Student: Which two sequences do we start from?

Tutor: The target is a bacterial nucleotidyltransferase domain-containing protein, possibly one domain of a longer chain. The binder is a nanobody, and both chains are numbered sequentially from their first residue.

Target: MLNGIVEILKKYLDPERIILFGSRTKENFYKNADFDIAVDNKKVDIRKKRKIMEAIEEVAGLYSCDLVFLGSVEKDFRNIILNTGKVIYERGRKG

Starting binder: EVQLVESGGGLVQAGGSLRLSCVASGISVRTSILAWYRQPPGNERDWVATIHKSLIAYADSVKGRFTVSRDNAKNTLYLQMNSLEPEDTATYYCWDYFTDIWGQGTLVTVSS

A model of the two together, with the target as the first chain:
């Protein structure tokens, strides 16, 4: 499931990093909680975002996924996400 | 269908306190990324605070004076403002990151 989301985000956004944050970065009792996923891109237009979210929904099953664009959140909140989240994909400089 | 409605603004003297509410419909305050912004007269909107689940961030100008909280049962976001200063005079807006929906705002006036 996360691998499918990562491949979708790579296809549409070519991000430098994909970060999992919120409840899914820690061991917790609520495994059915939503995924909070961040990419270091700026927000895209609404039509492109809709296409991405539709593709994610097809691989996410019963889980919902929230997508955050770190280039479009306030600096202090962005830093909290970066400091508490888990990098689940990082584009290699060699790639 | 998504709507944010602010209330609780008014006239208050410097040093006073005021609590703003933002009632949400069509989204969940428990799981969304919500923010307070303010627009001083004749100026641009300034970021005040953001809340997402247990993550909260505040602008430096309000740290220690303002507190964001939620009541999930009422689907309401709050901004508790203490030790108010004339510079806090602004229209206060709540905003949802995922839908990019703004409330209509509530005016706070702090007199010296």
């Amino acid at each position: 499931m996360l691998n499918g989301i990562v491949e979708i985000l790579k296809k549409y956004l070519d991000p430098e990093r994909i970060i999992l944050f919120g409840s899914r970065t820690k061991e917790n009792f609520y495994k059915n909680a939503d995924f909070d996923i961040a990419v270091d891109n700026k927000k895209v237009d609404i039509r492109k975002k809709r296409k991405i979210m539709e593709a994610i929904e097809e691989v996410a099953g019963l889980y919902s996924c929230d997508l955050v664009f770190l280039g479009s959140v306030e600096k202090d909140f962005r830093n909290i996400i970066l400091n508490t989240g888990k990098v689940i994909y990082e584009r290699g400089r060699k790639g | 269908e998504v709507q944010l409605v602010e209330s609780g603004g008014g006239l208050v003297q410097a040093g006073g306190s005021l609590r703003l509410s933002c009632v949400a419909s069509g989204i969940s305050v428990r799981t969304s990324i919500l923010a307070w912004y303010r627009q001083p007269p004749g100026n641009e909107r300034d970021w005040v605070a953001t809340i997402h689940k247990s993550l909260i961030a505040y602008a430096d100008s309000v740290k220690g004076r303002f507190t964001v909280s939620r009541d999930n049962a009422k689907n309401t976001l709050y901004l508790q403002m203490n030790s108010l200063e004339p510079e806090d005079t602004a229209t206060y807006y709540c905003w949802d990151y995922f839908t990019d929906i703004w409330g209509q705002g509530t005016l706070v006036t702090v007199s010296s």

Student: What does the binding site look like?

Tutor: It mixes grease and charge. The target offers Phe21, Val44, Ile46, Val68, Phe69, Val73, Phe77, Ile80 and Ile81, ringed by acids (Asp34, Asp36, Asp45, Asp66, Glu74, Asp76) and two lysines, Lys43 and Lys49. On the starting binder, Ile33 in CDR1 and Thr50 in CDR2 pack on the target's Phe77, Lys53 pairs with its Asp36, and CDR3 supplies Tyr97 and Phe98. Nobody has made or tested any binder discussed here: the structures and the binding effects alike are computed predictions.

Student: Round one is Tyr97Asn, in CDR3. The tyrosine packs on the target's Lys43, Val68 and Val73 and hydrogen-bonds to the backbone of Phe69. Does the substitution disrupt the binder's association with the target?

Tutor: No, association is predicted to be promoted, so Asn97 enters the working design. Its backbone now hydrogen-bonds to Lys43 and its side chain to the backbone of Ser72. The pose shifts too, and binder Lys53 adds a salt bridge with Asp66. A likely reason is that a compact polar side chain suits this edge of the site better than a large ring.

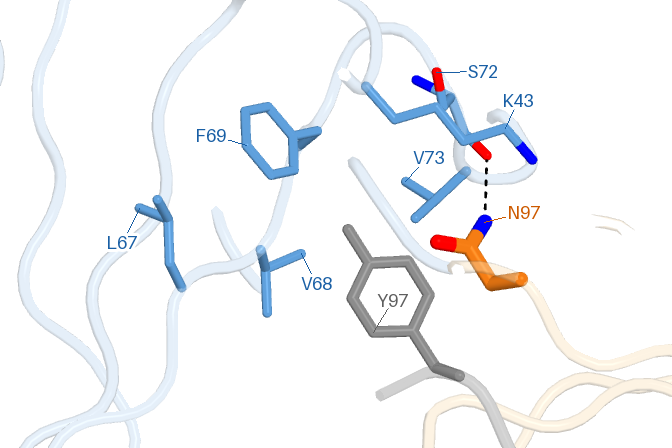
Tyr97Asn, with the old side chain in gray, the new one in orange and target residues including Lys43, Phe69 and Ser72 in blue. Only one of the repeated predictions is pictured each time, with dashes for its possible hydrogen bonds; the description keeps to bonds found in a majority of the models.

Student: Round two is Thr31Ser + Asn97Tyr. Thr31, in CDR1, has no steady contact, and Asn97 has the two hydrogen bonds you just described. Any binding penalty?

Tutor: Yes, a plain one is predicted, and the working design stays as it was. Ser31 only grazes the target's Asp66. Tyr97 returns to Val68, Val73 and the backbone of Phe69, while binder Phe98 lets go of Ile46 and Lys49. The bulky ring probably costs those neighboring contacts, though two substitutions were made and their shares can't be separated.

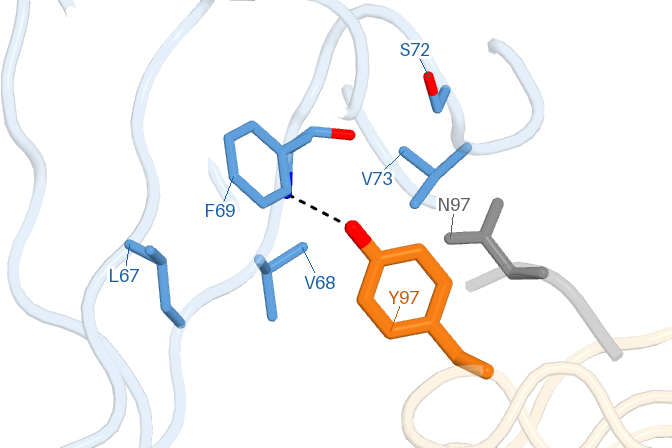
Asn97Tyr beside the target's Val68, Phe69, Ser72 and Val73.

Student: Round three is Ile56Tyr, in CDR2, where the isoleucine lightly touches the target's Ile80. Before I put it on the order sheet, tell me: does it hurt binding?

Tutor: Yes, binding is predicted to suffer badly, and the substitution is dropped. The model no longer settles on one placement of the binder, so there are no new contacts to read. Perhaps the larger ring is hard to accommodate, but the contacts don't show it.

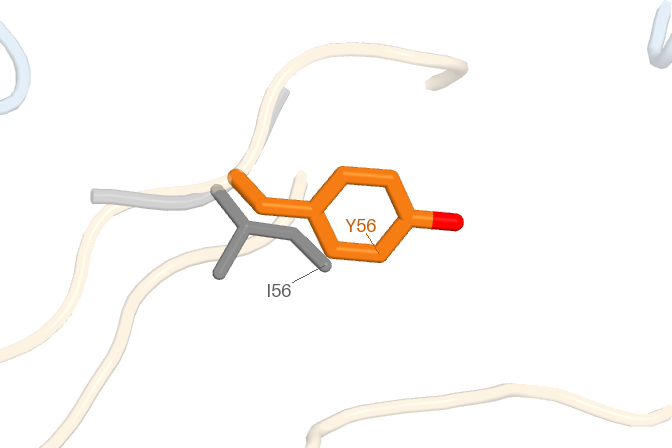
Ile56Tyr, where no target residue is close enough to be drawn.

Student: Round four is Thr50Pro + Tyr58Gln + Phe98Tyr. Thr50 hydrogen-bonds to the target's Glu74 and packs on Phe77, Tyr58 brushes Asp76, and Phe98 packs on Ile46 and Lys49. Do these disrupt association?

Tutor: Yes, the prediction is a severe disruption, and nothing is carried forward. Once again no binding arrangement can be trusted. Proline's rigidity in CDR2 is one plausible cause, but with three substitutions at once none can be singled out.

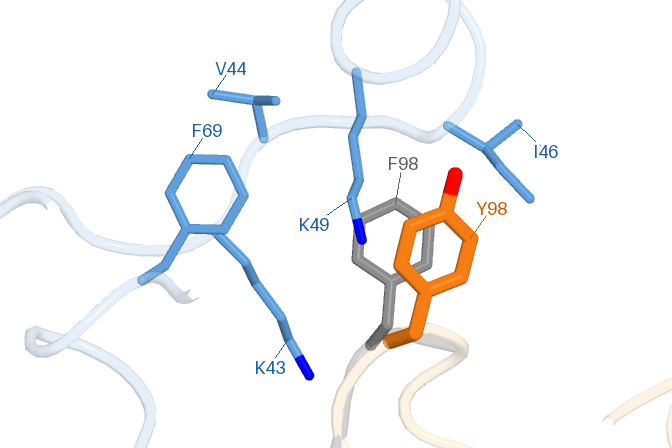
Phe98Tyr laid onto the earlier design's pose, near the target's Lys43, Val44, Ile46, Lys49 and Phe69.

Student: Round five is Arg30Tyr + Ala57Ser. Arg30, in CDR1, has no steady contact, while Ala57, in CDR2, packs on the target's Asp76 and Phe77. Any binding penalty?

Tutor: Yes, a heavy one by prediction, so the working design is unchanged. The modelled interface becomes too uncertain to list contacts. Tyrosine does lack arginine's positive charge, which may matter beside so many acids, but the serine came along as well.

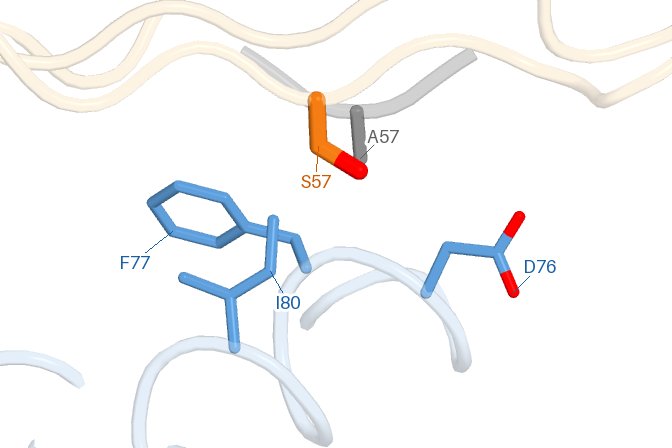
Ala57Ser beside the target's Asp76, Phe77 and Ile80.

Student: Round six is Ile33Lys + Tyr58Thr + Phe98Ile. Ile33 now packs on the target's Val68, Tyr58 brushes Asp76, and Phe98 covers Ile46 and Lys49. Does this trio hurt binding?

Tutor: Yes, binding is expected to drop sharply, and the trio is rejected. The model can't place the binder reliably. Lysine sets a charge where a greasy side chain met Val68, which is a likely cost, though not one this round isolates.

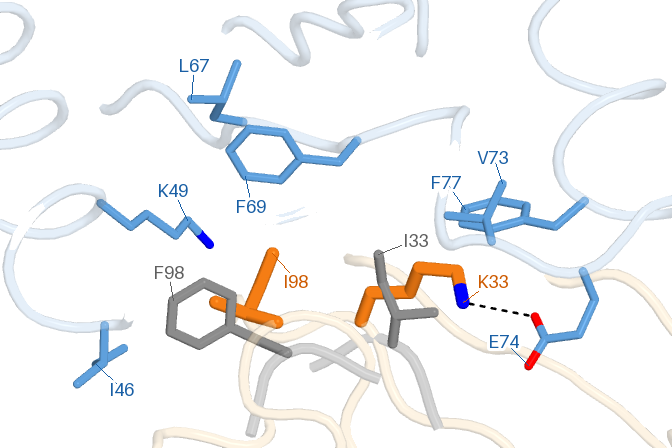
Ile33Lys and Phe98Ile, with target residues including Ile46, Lys49, Val73 and Phe77.

Student: Round seven is Ile56Leu + Trp95Phe + Asn97Phe. Ile56 lightly touches the target's Ile80. In CDR3, Trp95 grazes Lys43, Ser72 and Glu74, and Asn97 hydrogen-bonds to Lys43 and Ser72. Is association disrupted?

Tutor: Yes, and strongly, according to the prediction; we keep what we had. No dependable contacts remain to compare. Phenylalanine's side chain cannot hydrogen-bond to Ser72 as asparagine's does, which may contribute, but the three effects are tangled together.

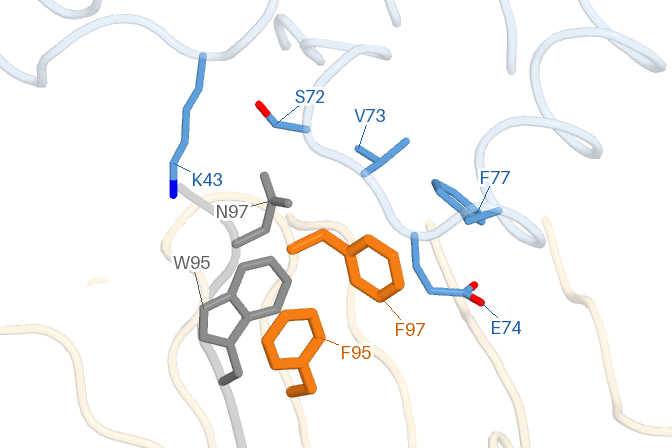
Trp95Phe and Asn97Phe near the target's Lys43, Ser72, Val73, Glu74 and Phe77.

Student: Round eight is Ile51Phe + Lys53Gln, both in CDR2. Ile51 just reaches the target's Phe77, and Lys53 forms salt bridges with Asp36 and Asp66. Any penalty?

Tutor: Yes, a large predicted penalty, so both are set aside. The binder's position is left unresolved. Glutamine is neutral and cannot form those salt bridges, a probable part of the loss, with Ile51Phe an unmeasured second part.

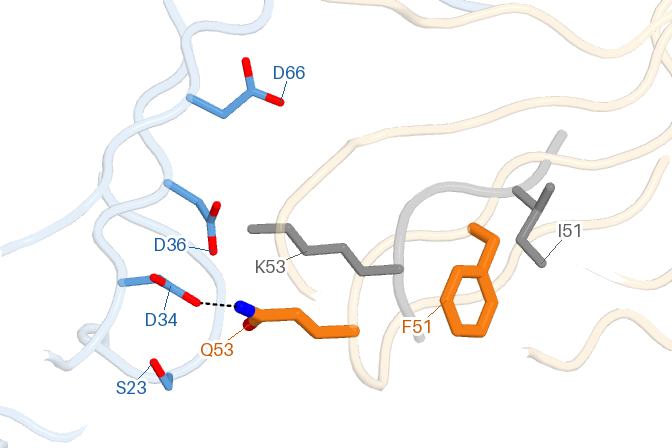
Ile51Phe and Lys53Gln, with the target's Ser23, Asp34, Asp36 and Asp66.

Student: Round nine is Thr31His + Asp100Tyr. Thr31 has no steady contact, and Asp100, in CDR3, forms a salt bridge with the target's Lys43. Before these go on the order sheet, do they hurt binding?

Tutor: No, they are predicted to help, and both join the working design. Tyr100 packs on Lys43, Ile46 and Lys49 and hydrogen-bonds to the backbone of Val44, while His31 only skims Asp34. The pose shifts: binder Lys63 gains a salt bridge with Asp76, but Lys53 loses the one with Asp66. The ring probably offers this patch more packing surface than the acid did, though the histidine's share is unknown.

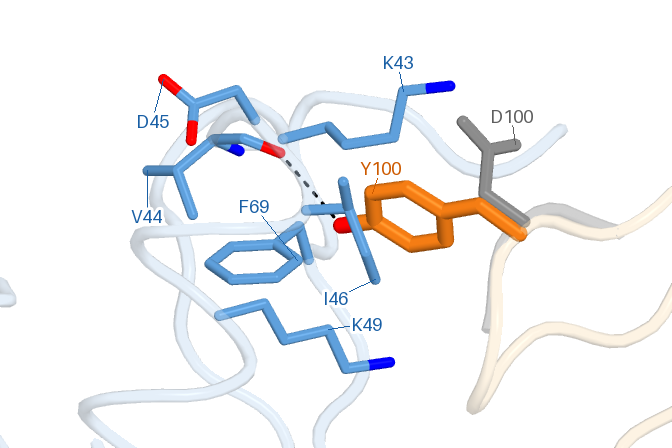
Asp100Tyr, with the earlier binder laid onto the new pose, near the target's Lys43, Val44, Ile46 and Lys49.

Student: Round ten is Ile33Asn + Tyr58Asn. Ile33 now packs on the target's Phe21, Asp66 and Phe77, and Tyr58 still brushes Asp76. Do they disrupt association?

Tutor: Yes, severely, the prediction says, and the working design stands. Asn33 merely grazes Val68 and Phe77, and Asn58 touches Asp76 as lightly as the tyrosine did. Binder Asn97 also loses hydrogen bonds to Lys49, Asp66 and the backbone of Leu67. Position 33 probably wants a greasy side chain against those rings, although Tyr58Asn is not ruled out as a contributor.

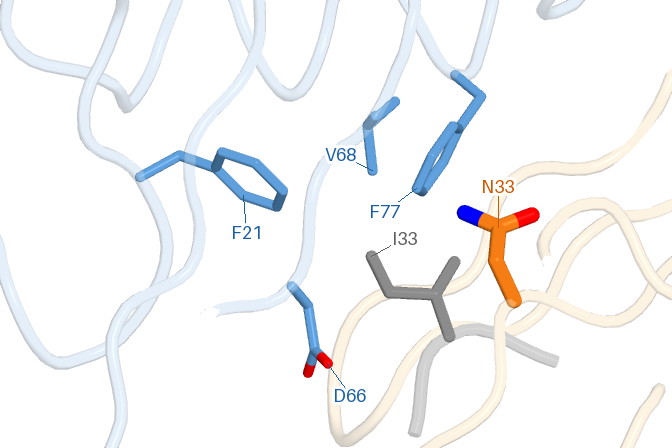
Ile33Asn beside the target's Phe21, Asp66, Val68 and Phe77.

Student: Round eleven is His52Phe + Leu55Ile + Tyr100Asn. His52, in CDR2, packs on the target's Phe21 and Asp36 and hydrogen-bonds to Asp36. Leu55 packs on Ile80, and Tyr100 has the contacts from round nine. Any binding penalty?

Tutor: None; a bonus is predicted, and all three are carried forward. Phe52 packs on Phe21, Asp36, Asp66, Val68 and Phe77, and Ile55 reaches Phe21, Phe77 and Ile80. Asn100 barely meets Lys43. The pose shifts again, with His31 now hydrogen-bonding to Asp66. The wider greasy contact in CDR2 likely outweighs what Tyr100 gave up, but the three substitutions were only tried together.

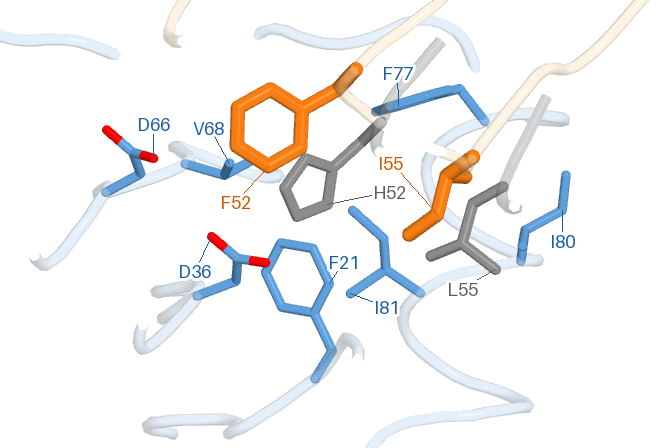
His52Phe and Leu55Ile among the target's Phe21, Asp66, Val68, Phe77 and Ile80.

Student: Round twelve is Ile55Val + Tyr58Asp + Asn100Gly. Ile55 and Asn100 have the contacts you just gave, and Tyr58 brushes the target's Asp76. Does this hurt binding?

Tutor: No, it's essentially neutral by prediction, so the working design is kept. Val55 still packs on Phe21, Phe77 and Ile80, and the other two touch the target as faintly as before. Valine is also greasy and branched, which may be why so little changes.

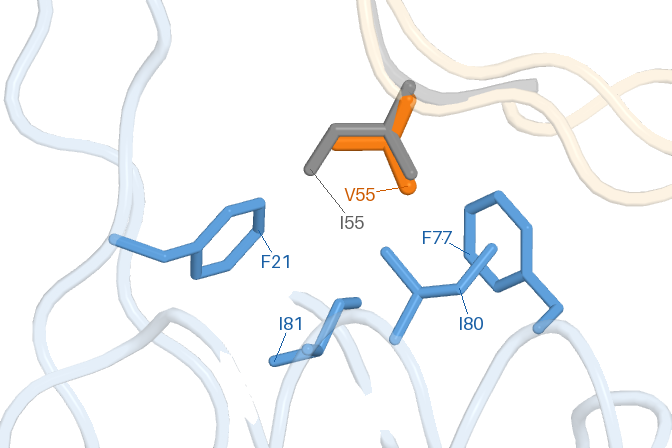
Ile55Val beside the target's Phe21, Phe77, Ile80 and Ile81.

Student: Round thirteen is Leu34Ile, in CDR1, where the leucine has no steady contact with the target. Does it disrupt association?

Tutor: No, association is predicted to be unaffected, and Leu34 stays. Ile34 has no steady contact either, and the one listed change is that binder Phe98 no longer packs on Val44. Swapping one greasy side chain for another of equal size, away from the target, plausibly changes little.

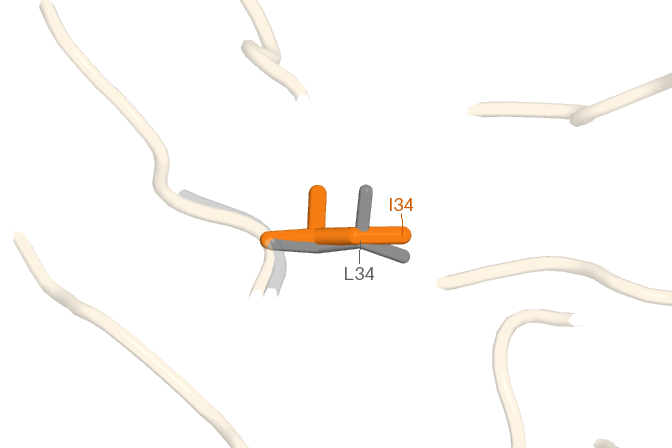
Leu34Ile, where no target residue is close enough to be drawn.

Student: Round fourteen is Thr50Tyr + Phe52Val + Asn97Tyr. Thr50 hydrogen-bonds to the target's Glu74 and packs on Phe77, Phe52 has its five packing partners, and Asn97 bonds to Lys43 and Ser72. Any penalty?

Tutor: Yes, a large one is predicted, and the trio is discarded. Tyr50 keeps Glu74 and Phe77 and adds Ile80. Val52 holds Phe21 and Phe77 and gains Ile80, but loses Asp36, Asp66 and Val68. Tyr97 packs on Val68, Val73 and Phe77 and bonds to the backbone of Phe69. The pose shifts, and His31 loses Asp66. Valine's smaller surface at 52 is a reasonable suspect, not a proven one.

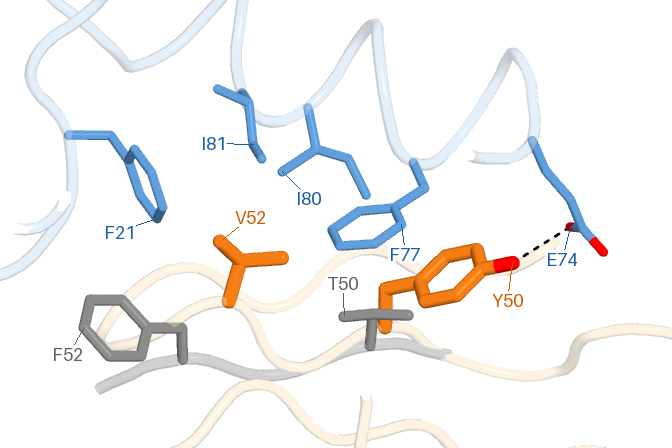
Thr50Tyr and Phe52Val, with the earlier binder laid onto the new pose, near the target's Phe21, Glu74, Phe77 and Ile80.

Student: Round fifteen is Phe52Ser + Asn97Ser + Phe98Trp. Phe52 and Asn97 are as before, and Phe98 packs on the target's Lys43, Val44, Ile46 and Lys49. Does this hurt binding?

Tutor: Yes, binding is predicted to suffer greatly, and the working design holds. The model gives no placement worth interpreting. Serine is small and polar where Phe52 covered a broad greasy patch, a likely loss, but the other two substitutions may share it.

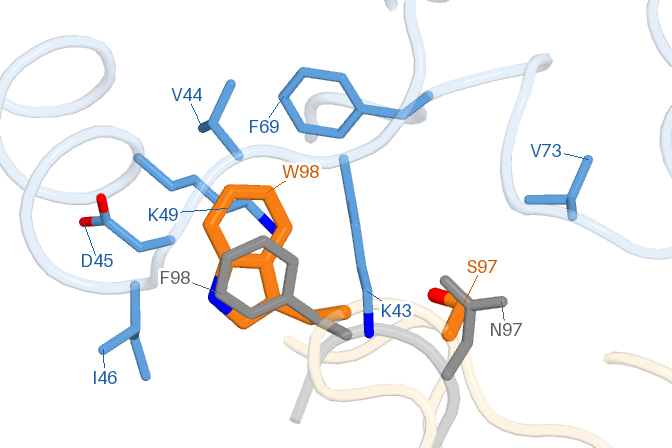
Asn97Ser and Phe98Trp, with target residues including Lys43, Val44, Ile46 and Lys49.

Student: Round sixteen is Phe98His + Asn100Asp. Phe98 has the four partners just named, and Asn100 barely touches the target's Lys43. Is association disrupted?

Tutor: Yes, plainly though not drastically, by prediction, so neither is adopted. His98 keeps Ile46 and Lys49 and adds a hydrogen bond to Lys49, and Asp100 forms a salt bridge with Lys43. These polar gains apparently don't repay the lost packing on Val44 and Lys43, perhaps because histidine is less greasy than phenylalanine.

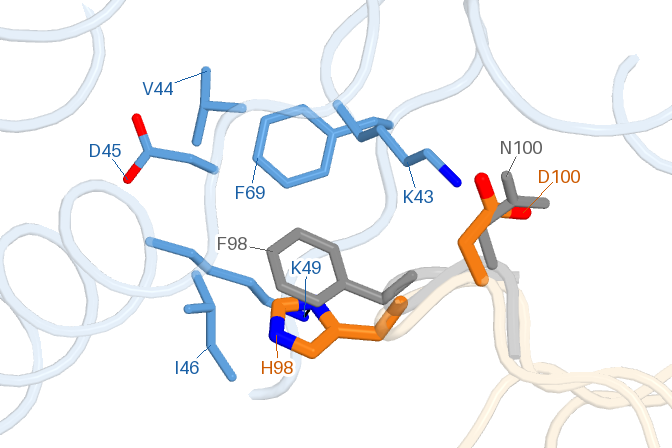
Phe98His and Asn100Asp near the target's Lys43, Val44, Ile46 and Lys49.

Student: Round seventeen is Phe52Met alone. The phenylalanine packs on the target's Phe21, Asp36, Asp66, Val68 and Phe77. Any penalty?

Tutor: Yes, a large predicted penalty, and Phe52 remains. The binding arrangement can no longer be pinned down. Methionine is greasy but not aromatic, so the flat ring itself probably matters here.

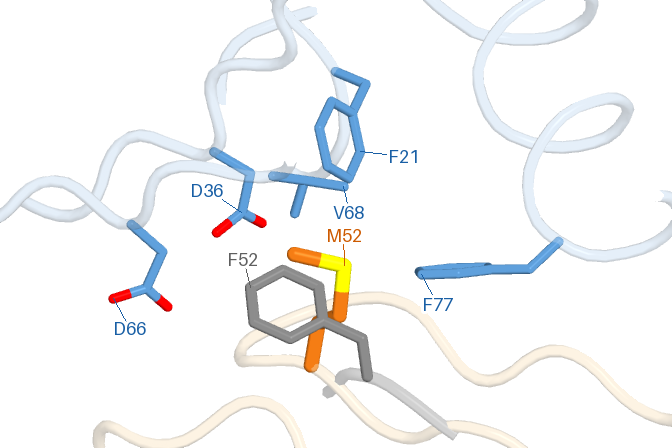
Phe52Met among the target's Phe21, Asp36, Asp66, Val68 and Phe77.

Student: Round eighteen is Ile51Lys + Lys53Arg + Ile55Asn. Ile51 grazes the target's Phe77. Lys53 forms salt bridges with Asp34, Asp36 and Asp66, and Ile55 packs on Phe21, Phe77 and Ile80. Do they hurt binding?

Tutor: Yes, a steep loss is predicted, and all three are turned down. The interface is again unreadable. Arginine keeps the positive charge, so suspicion falls more on polar Asn55 among greasy partners and on the charge at 51, but that is a guess.

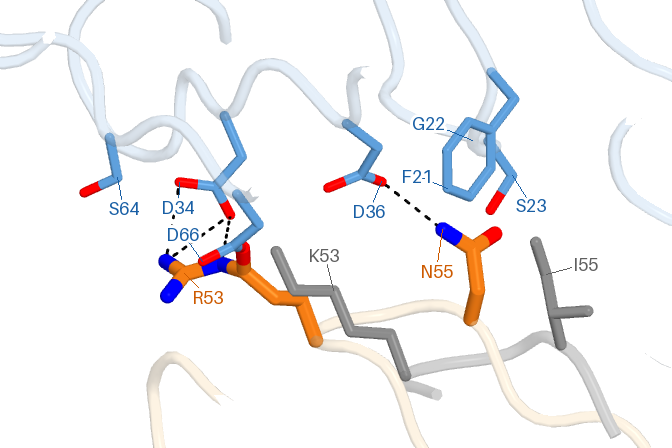
Lys53Arg and Ile55Asn, with target residues including Phe21, Asp34, Asp36 and Asp66.

Student: Round nineteen is Ile33Val + Ile51Pro + Lys53Arg. Ile33 packs on the target's Val68, and the other two are as in the previous round. Is association disrupted?

Tutor: Yes, strongly, on the prediction, and the working design is untouched. No contacts can be read with confidence. Proline is the most drastic change of the three, so its rigidity may be to blame, yet nothing here separates it from the others.

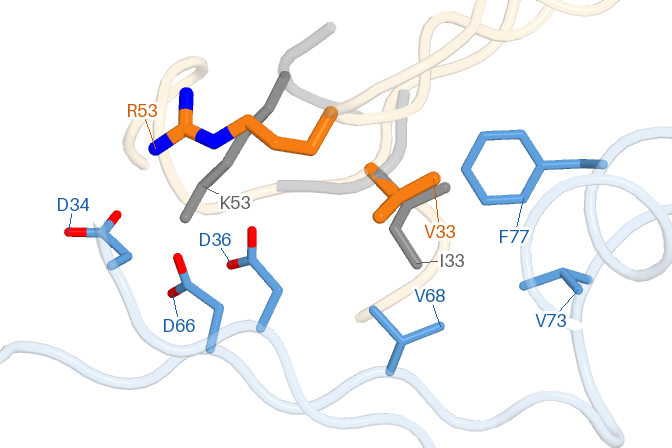
Ile33Val and Lys53Arg laid onto the earlier design's pose, near the target's Asp34, Asp36, Asp66, Val68 and Phe77.

Student: So which design is best overall?

Tutor: The one from round eleven. It differs from the start by Thr31His, His52Phe, Leu55Ile, Tyr97Asn and Asp100Asn, and is predicted to bind far better, with moderate confidence in its interface.

Final binder: EVQLVESGGGLVQAGGSLRLSCVASGISVRHSILAWYRQPPGNERDWVATIFKSIIAYADSVKGRFTVSRDNAKNTLYLQMNSLEPEDTATYYCWDNFTNIWGQGTLVTVSS

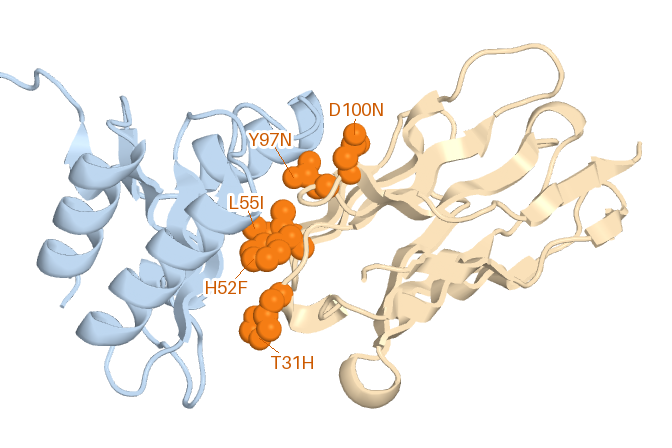
The whole complex, target in pale blue and binder in pale orange, with the side chains at 31, 52, 55, 97 and 100 as orange spheres.

Student: What does this target want from a binder?

Tutor: The predictions favor a greasy core with charge at its rim. Phe52 is the clearest anchor: methionine alone costs a lot, and valine and serine fare badly in company. Position 55 favors a branched greasy side chain, isoleucine or valine, and position 33 appears to favor isoleucine. Phe98 suits the patch around Ile46 and Lys49; every replacement lost ground, though always alongside other substitutions.

For the target's acids, the predictions favor positive charge. Lys53 meets Asp34, Asp36 and Asp66, and Arg30 pairs with Asp34 in the final model. Even arginine at 53 appears only in losing combinations, so lysine is the safer choice. Thr50 adds a hydrogen bond to Glu74.

At 97, asparagine is favored over tyrosine, with its bonds to Lys43 and Ser72. Position 100 looks more forgiving: asparagine and glycine rank alike in combination, and an acid there shows no advantage despite its salt bridge with Lys43.

What to avoid, as far as the predictions go, is tyrosine at 56, polar or charged side chains at 33, and changes at 51, where each one tried sits in a losing combination. Single substitutions at 33, 51, 53 and 98 would show which of these lessons stand on their own.